Q: The target is a bacterial YCII-related domain-containing protein.

Target sequence: MEYVMLIFESPADFEARTEERGEPFRGAWRAYFQAMVDAGVYVDGRPLHAGARGTTIRVRGGKRQVEDGPYADTKEQLAGFIVFELPSLDAALDWAARCPSAASGTVEVRPVDAGIHAAMTG

Starting minibinder: SEAREPSEAFRELLREARSMGPEDRKEFRPRLVDAFMPYWFGLDPEGSLERLERDGEEQRARIARR

Modelled complex:
Amino acid sequence: MEYVMLIFESPADFEARTEERGEPFRGAWRAYFQAMVDAGVYVDGRPLHAGARGTTIRVRGGKRQVEDGPYADTKEQLAGFIVFELPSLDAALDWAARCPSAASGTVEVRPVDAGIHAAMTG
Amino acid sequence: SEAREPSEAFRELLREARSMGPEDRKEFRPRLVDAFMPYWFGLDPEGSLERLERDGEEQRARIARR
């Protein structure tokens, strides 16, 4: 079953992506990714730019409302996602807890709602 | 060959790894990890992408000679 790990990072973690002082954070990520690949559980993932680079849109009364920035403008902002192939939610939470960003930010885990699974059971 | 963009390099290696059997994937994993860092962080201070291109060309050449 596929689970998505939604990674929310503090401003310090976003800075650590590129700053020289962020090497311990990046090193932890290298080790984490190595572990995922060794276990054969990594499926896909994308890093995202900081929320300041985002744009939001909603439609109300047939009109587009477009705003700069993220939908949720919070201390911890969505920084990327990773998809895992794992046997259970417990396994997904074990992997999420090992994510470097879980120590300084938050990781949200959700099962993937795959249309193929719904079609196969119907 | 010219260096690939970090996101393209990693995604290509990931697709390649998915097409491999378990034993071949094991030897392939270090290259995938090396490509992950510039992909995820946008930095390549160790020249990983250039090294991966050279290694990939050598591997393809060896396969072609078989």

A: All structures and binding effects here are computed rather than measured, and could be mistaken.

Q: Binder Phe10, in helix 1, rests on target Phe33 and Tyr42. Binder Trp40, in helix 2, touches target Ile7, Trp29, Gly45, Arg46, Pro47 and Ile82. Do Phe10 to Leu and Trp40 to Phe make a weaker binder?

A: Yes, a weaker one is predicted, with no reliable pose. Both replacements shrink hydrophobic side chains, which may leave gaps.

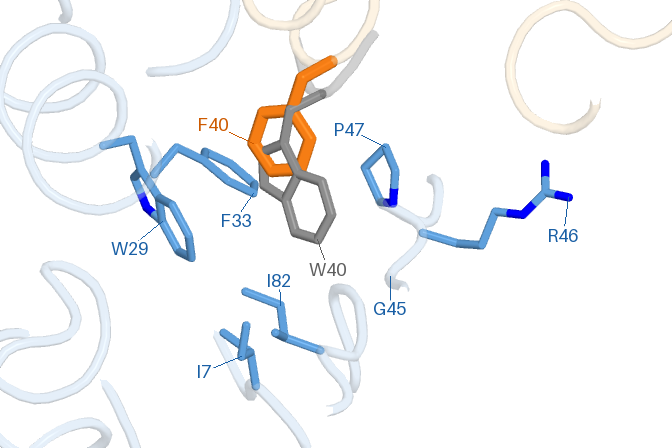
Trp40 to Phe near target Trp29, Pro47 and Ile82, with the old side chain gray, the new one orange and target residues blue. In every panel, a dashed line is a polar contact in that particular model; the text follows the consensus of the predictions, so the two can differ.

Q: Binder Leu14 touches target Tyr42, while binder Tyr39 hydrogen-bonds to target Arg46 and the Gly45 backbone and contacts Pro47. Would Leu14 to Ala with Tyr39 to Phe mature affinity?

A: No, predicted affinity stays about flat, so the parent sequence stands. Ala14 still reaches target Tyr42, and Phe39 lies against Arg46 and Pro47. The lost hydrogen bonds seem dispensable.

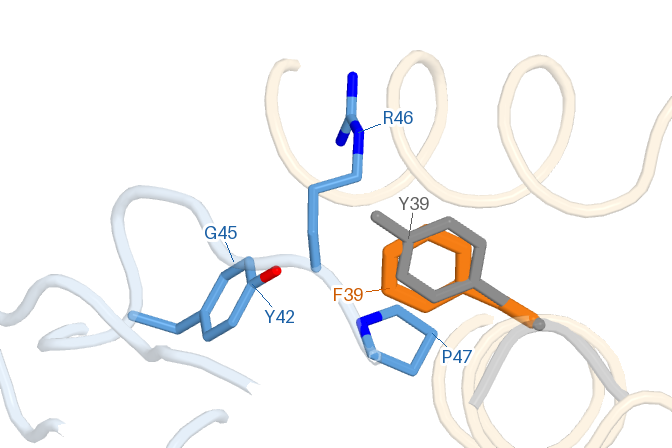
Tyr39 to Phe beside target Gly45, Arg46 and Pro47.

Q: In helix 2, Phe36 meets target Trp29 and Phe33, Met37 meets Arg26 and Arg30, and Phe41 meets Arg17, Phe25, Arg26 and Trp29. With Phe36 to Met, Met37 to Pro and Phe41 to Tyr, would binding get stronger?

A: No, it is expected to weaken greatly, and the binder cannot be placed with confidence. Proline lacks a backbone NH and may distort the helix, though the aromatic replacements could contribute.

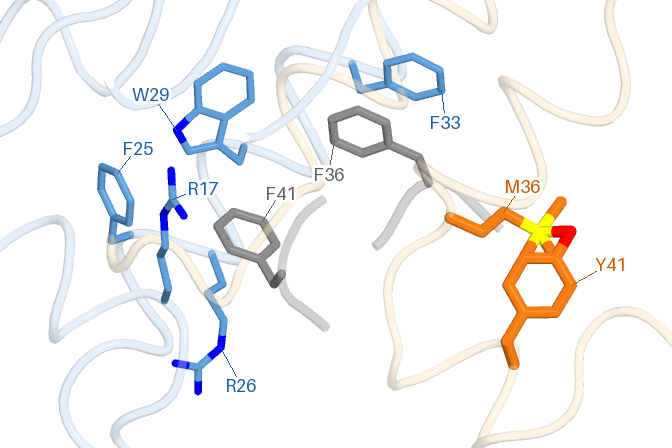
Phe41 to Tyr and Phe36 to Met, laid onto the parent pose near target Phe25, Trp29 and Phe33.

Q: Binder Arg29 touches target Val37 and Asp38, hydrogen-bonding to the Val37 backbone. Does Arg29 to Leu, with Tyr39 to Leu and Trp40 to Phe beside target Pro47, strengthen or weaken the complex?

A: Neither, in the prediction, and the parent stays. The pose shifts: Leu29 contacts target Val37, Leu39 has no lasting partner, and Phe40 touches Trp29, Phe33 and Pro47. A smaller ring at 40 can evidently be accommodated, perhaps through that shift.

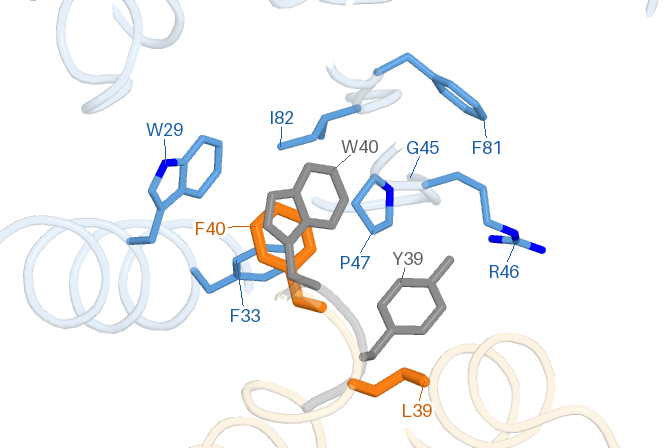
Trp40 to Phe and Tyr39 to Leu near target Trp29, Phe33 and Pro47.

Q: Binder Arg18 hydrogen-bonds to the backbone of target Val43, and binder Phe36 lies against target Trp29 and Phe33. Where does Arg18 to Phe with Phe36 to Ile land relative to the parent sequence?

A: Below it in predicted binding, with an uncertain pose. Phenylalanine cannot supply that hydrogen bond, and isoleucine offers no flat face to the target's rings; either could matter.

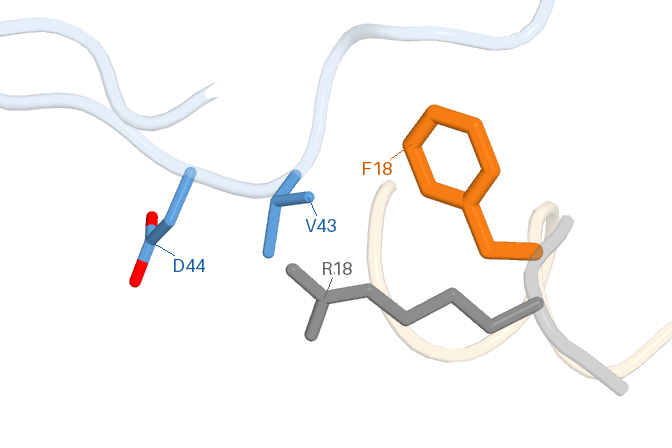
Arg18 to Phe, laid onto the parent pose by target Val43 and Asp44.

Q: Binder Arg11 sits near the like charge of target Arg46, to which Tyr39 hydrogen-bonds. Are Arg11 to Gln and Tyr39 to Glu deleterious?

A: Yes, they are modelled as deleterious, and no dependable pose emerges. The charges look better matched, so the cause is unclear. Possibly glutamate suits the nonpolar surface of target Pro47 poorly.

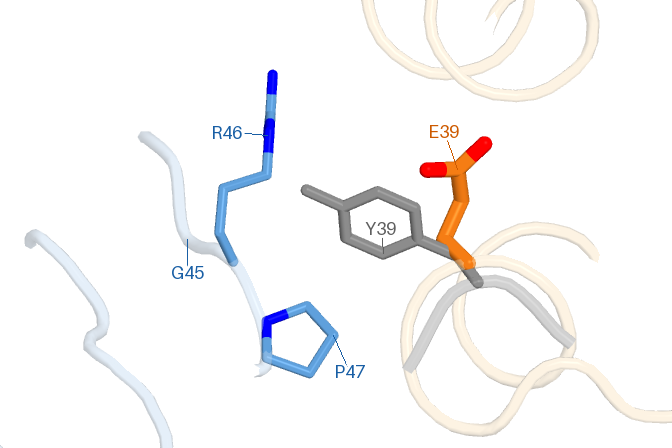
Tyr39 to Glu beside target Gly45, Arg46 and Pro47.

Q: Binder Met37 lies along target Arg26 and Arg30, and Leu43, in a loop, touches target Thr18. Do Met37 to Ala and Leu43 to Phe make a weaker binder?

A: Yes, weaker by prediction, with its placement unresolved. Alanine probably cannot reach the arginines' carbon chains, and phenylalanine may crowd target Thr18.

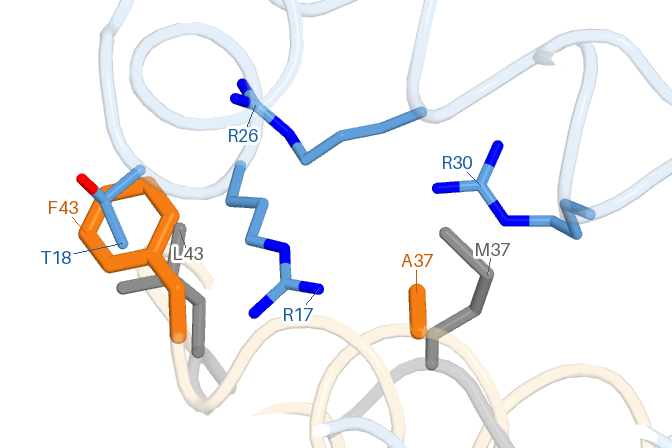
Leu43 to Phe and Met37 to Ala near target Thr18, Arg26 and Arg30.

Q: Binder Leu32 contacts target Phe33 and Val37, Met37 the two arginines, and Tyr39 the strand at Pro47. Would Leu32 to Tyr, Met37 to Asp and Tyr39 to Ile mature affinity?

A: No, computed affinity erodes, and the pose is doubtful. Aspartate complements arginine in charge, but it is short and a poor helix former, so it may be part of the problem.

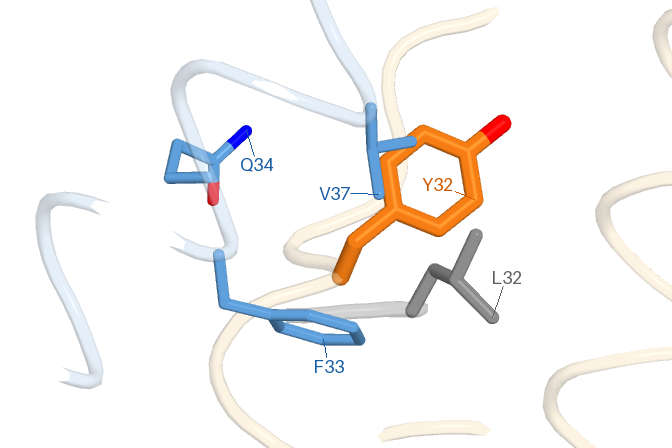
Leu32 to Tyr beside target Phe33, Gln34 and Val37.

Q: Binder Phe10 and Phe36 both press on target Phe33. With Phe10 to Asp and Phe36 to Tyr, would binding get stronger?

A: No, it is predicted to weaken, leaving no trustworthy pose. Burying a carboxylate or hydroxyl against aromatic rings likely costs hydration with little in return.

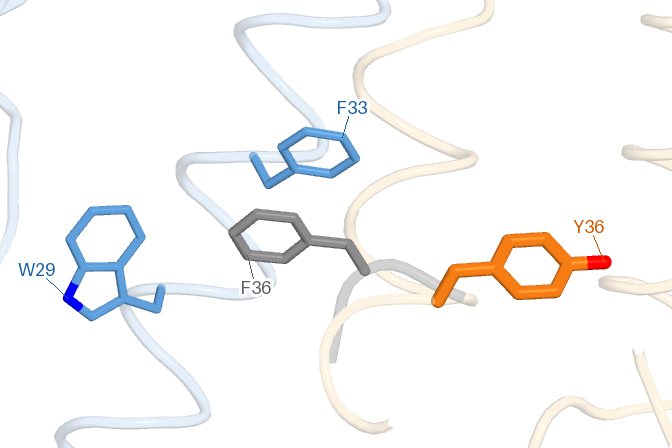
Phe36 to Tyr, laid onto the parent pose by target Trp29 and Phe33.

Q: Binder Val33 nestles against target Arg30, Phe33 and Gln34, while Phe10 touches target Tyr42 and Tyr39 touches Pro47. Do Phe10 to Met, Val33 to Pro and Tyr39 to Glu strengthen or weaken the complex?

A: They weaken it greatly in the model, with no settled pose. Proline inside helix 2 is again a suspect, but not an isolated one.

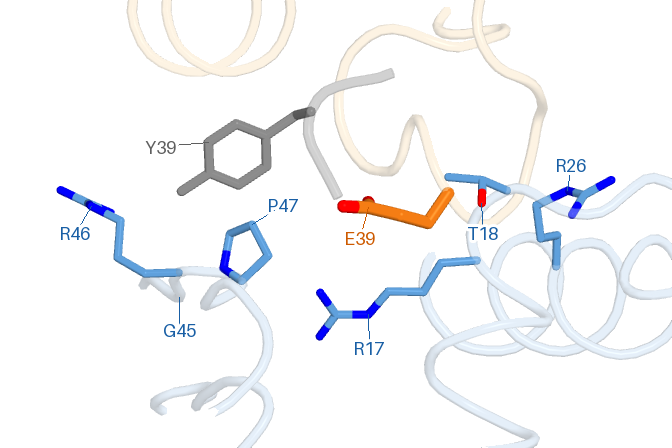
Tyr39 to Glu, laid onto the parent pose, with target Gly45, Arg46 and Pro47.

Q: Binder Asp34 forms a salt bridge with target Arg30, and Phe41 sits among target Arg17, Phe25, Arg26 and Trp29. Where does Asp34 to Glu with Phe41 to Arg land?

A: Below the parent in the predictions, without a convincing pose. Glutamate keeps the charge, so the likelier culprit is Arg41, which swaps a ring for a positive charge near target arginines.

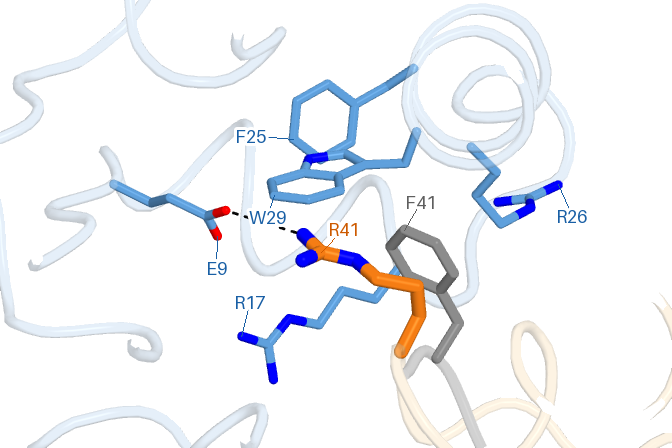
Phe41 to Arg among target Arg17, Phe25, Arg26 and Trp29.

Q: Take binder Arg11, near target Arg46, and Leu32, on target Phe33 and Val37. Are Arg11 to Lys and Leu32 to Trp deleterious?

A: No, they are predicted to be highly advantageous, and this design becomes the parent sequence. Lys11 forms a salt bridge with target Asp44, while Trp32 touches Val37. Binder Glu5 now pairs with target Arg46, and Ser7 hydrogen-bonds to the Gly45 backbone, which Tyr39 releases. Better polar pairing along this target strand plausibly explains the gain, though the two replacements are not separated.

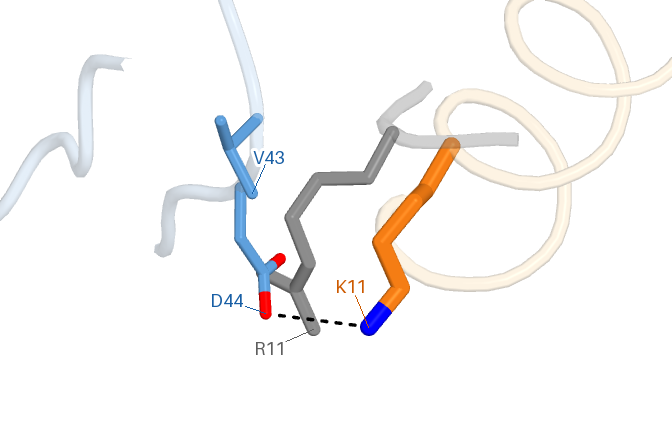
Arg11 to Lys by target Val43 and Asp44, with the old binder laid onto the new pose.

Q: In this parent, Glu2 has no stable target contact, Arg29 forms a salt bridge with target Asp38, and Trp32 touches Val37. Do Glu2 to Leu, Arg29 to Gln and Trp32 to Leu make a weaker binder?

A: Not weaker; the prediction is stronger, in fact, and this design becomes the parent. Gln29 rests on target Val37 and binder Pro30 gains contact with target Gln34, while Leu2 and Leu32 have no consistent partner. These contacts do not readily explain the gain, but Trp32 appears unnecessary.

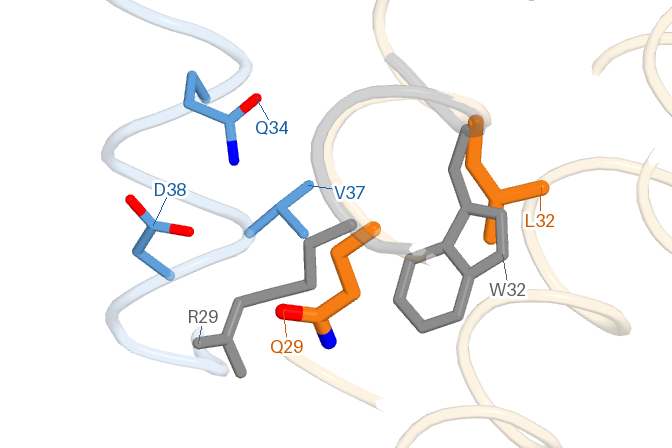
Arg29 to Gln and Trp32 to Leu near target Gln34, Val37 and Asp38.

Q: Binder Lys11 pairs with target Asp44, Gln29 touches Val37, and Pro30 touches Gln34. Would Lys11 to Arg, Gln29 to Arg and Pro30 to Ser mature affinity?

A: No, expected affinity is about level, so none carries forward. Arg11 keeps the salt bridge, Arg29 touches target Val37, and Ser30 hydrogen-bonds to target Arg30. In this pose, either positive side chain seems to serve at 11.

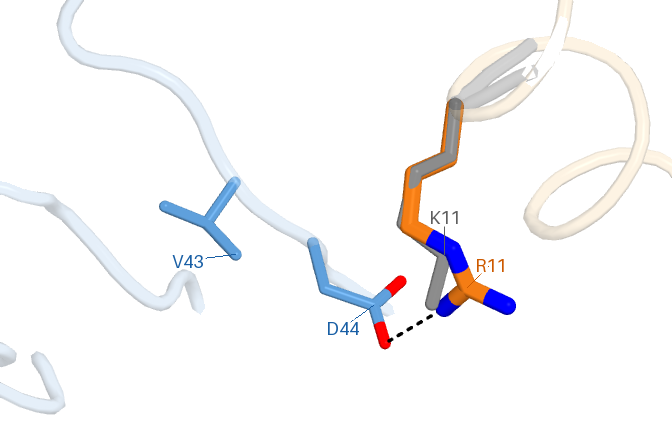
Lys11 to Arg beside target Val43 and Asp44.

Q: Binder Asp34 now only grazes target Arg30, Trp40 spans target Trp29, Phe33, Gly45 to Pro47 and Ile82, and Leu43 touches Thr18. With Asp34 to Gln, Trp40 to Met and Leu43 to Ala, would binding get stronger?

A: No, modelled binding weakens sharply, and the pose becomes unreliable. Losing hydrophobic bulk at 40 and 43 is a likely cause.

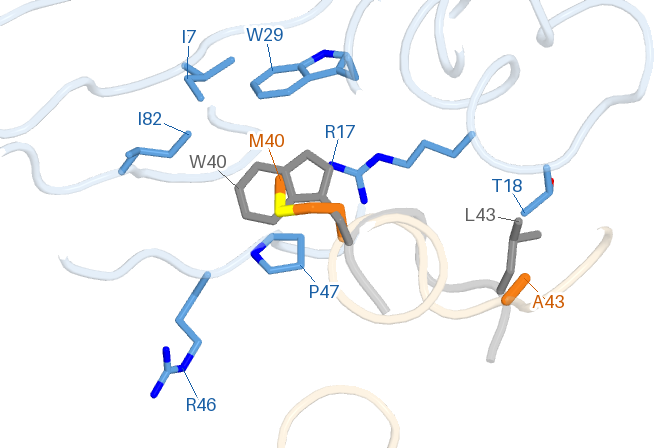
Trp40 to Met and Leu43 to Ala near target Thr18, Trp29, Pro47 and Ile82.

Q: Binder Ser7 hydrogen-bonds to target Arg46 and the Gly45 backbone, Tyr39 touches Pro47, and Trp40 fills the neighbouring pocket. Do Ser7 to Gly, Tyr39 to Glu and Trp40 to Met strengthen or weaken the complex?

A: The predicted complex is far weaker. Gly7 only brushes target Arg46, Glu39 hardly reaches Pro47, and Met40 retains only Phe33. Binder Glu5 also loses its packing against target Arg46. The binder probably gives up both polar anchoring and pocket filling.

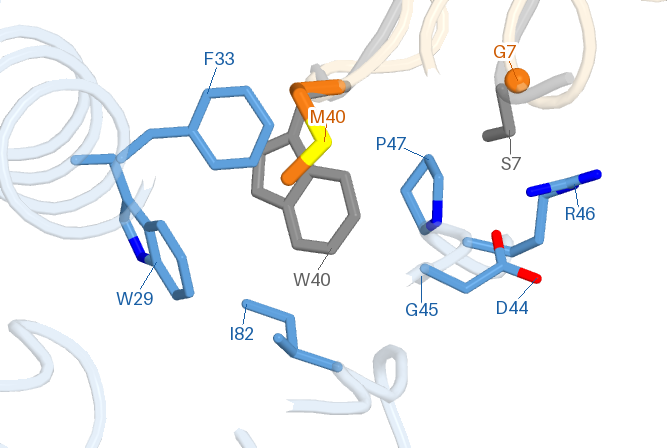
Trp40 to Met and Ser7 to Gly near target Phe33, Gly45, Arg46 and Pro47.

Q: Which design comes out best?

A: The one carrying Glu2 to Leu, Arg11 to Lys and Arg29 to Gln. It is predicted to bind far better than the start, with a confidently modelled interface.

Final sequence: SLAREPSEAFKELLREARSMGPEDRKEFQPRLVDAFMPYWFGLDPEGSLERLERDGEEQRARIARR

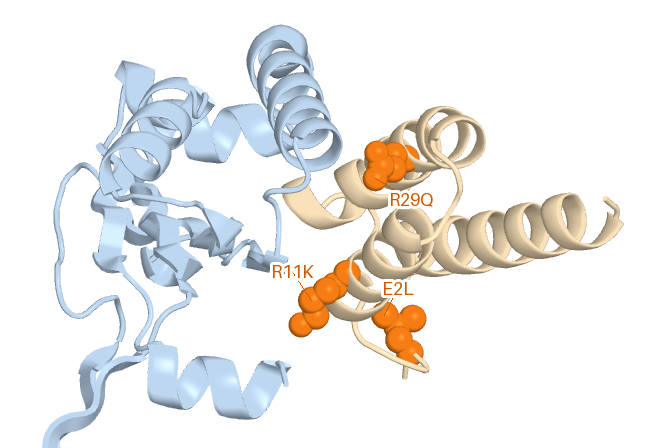
The whole final complex, with the target pale blue, the binder pale orange and side chains that differ from the start as orange spheres.

Q: What does this target want from a binder?

A: The predictions favor a hydrophobic face over target Trp29, Phe33 and Val37: phenylalanines at binder 10, 36 and 41, nonpolar Val33 and Met37, and Leu43 by target Thr18. Position 40 appears to need an aromatic ring, with tryptophan reaching target Ile82 and phenylalanine tolerated in a shifted pose.

Along the target's strand, they favor lysine or arginine at binder 11 for Asp44, Ser7 for Gly45 and Arg46, and Glu5 and Glu8 for Arg46. Binder positions 14, 29 and 32 look more forgiving, as does Phe or Leu at 39.

They disfavor designs with proline at binder 33 or 37, a charge at 10, 37, 39 or 41, or methionine at 40. Because every replacement comes with others, these individual preferences remain inferences.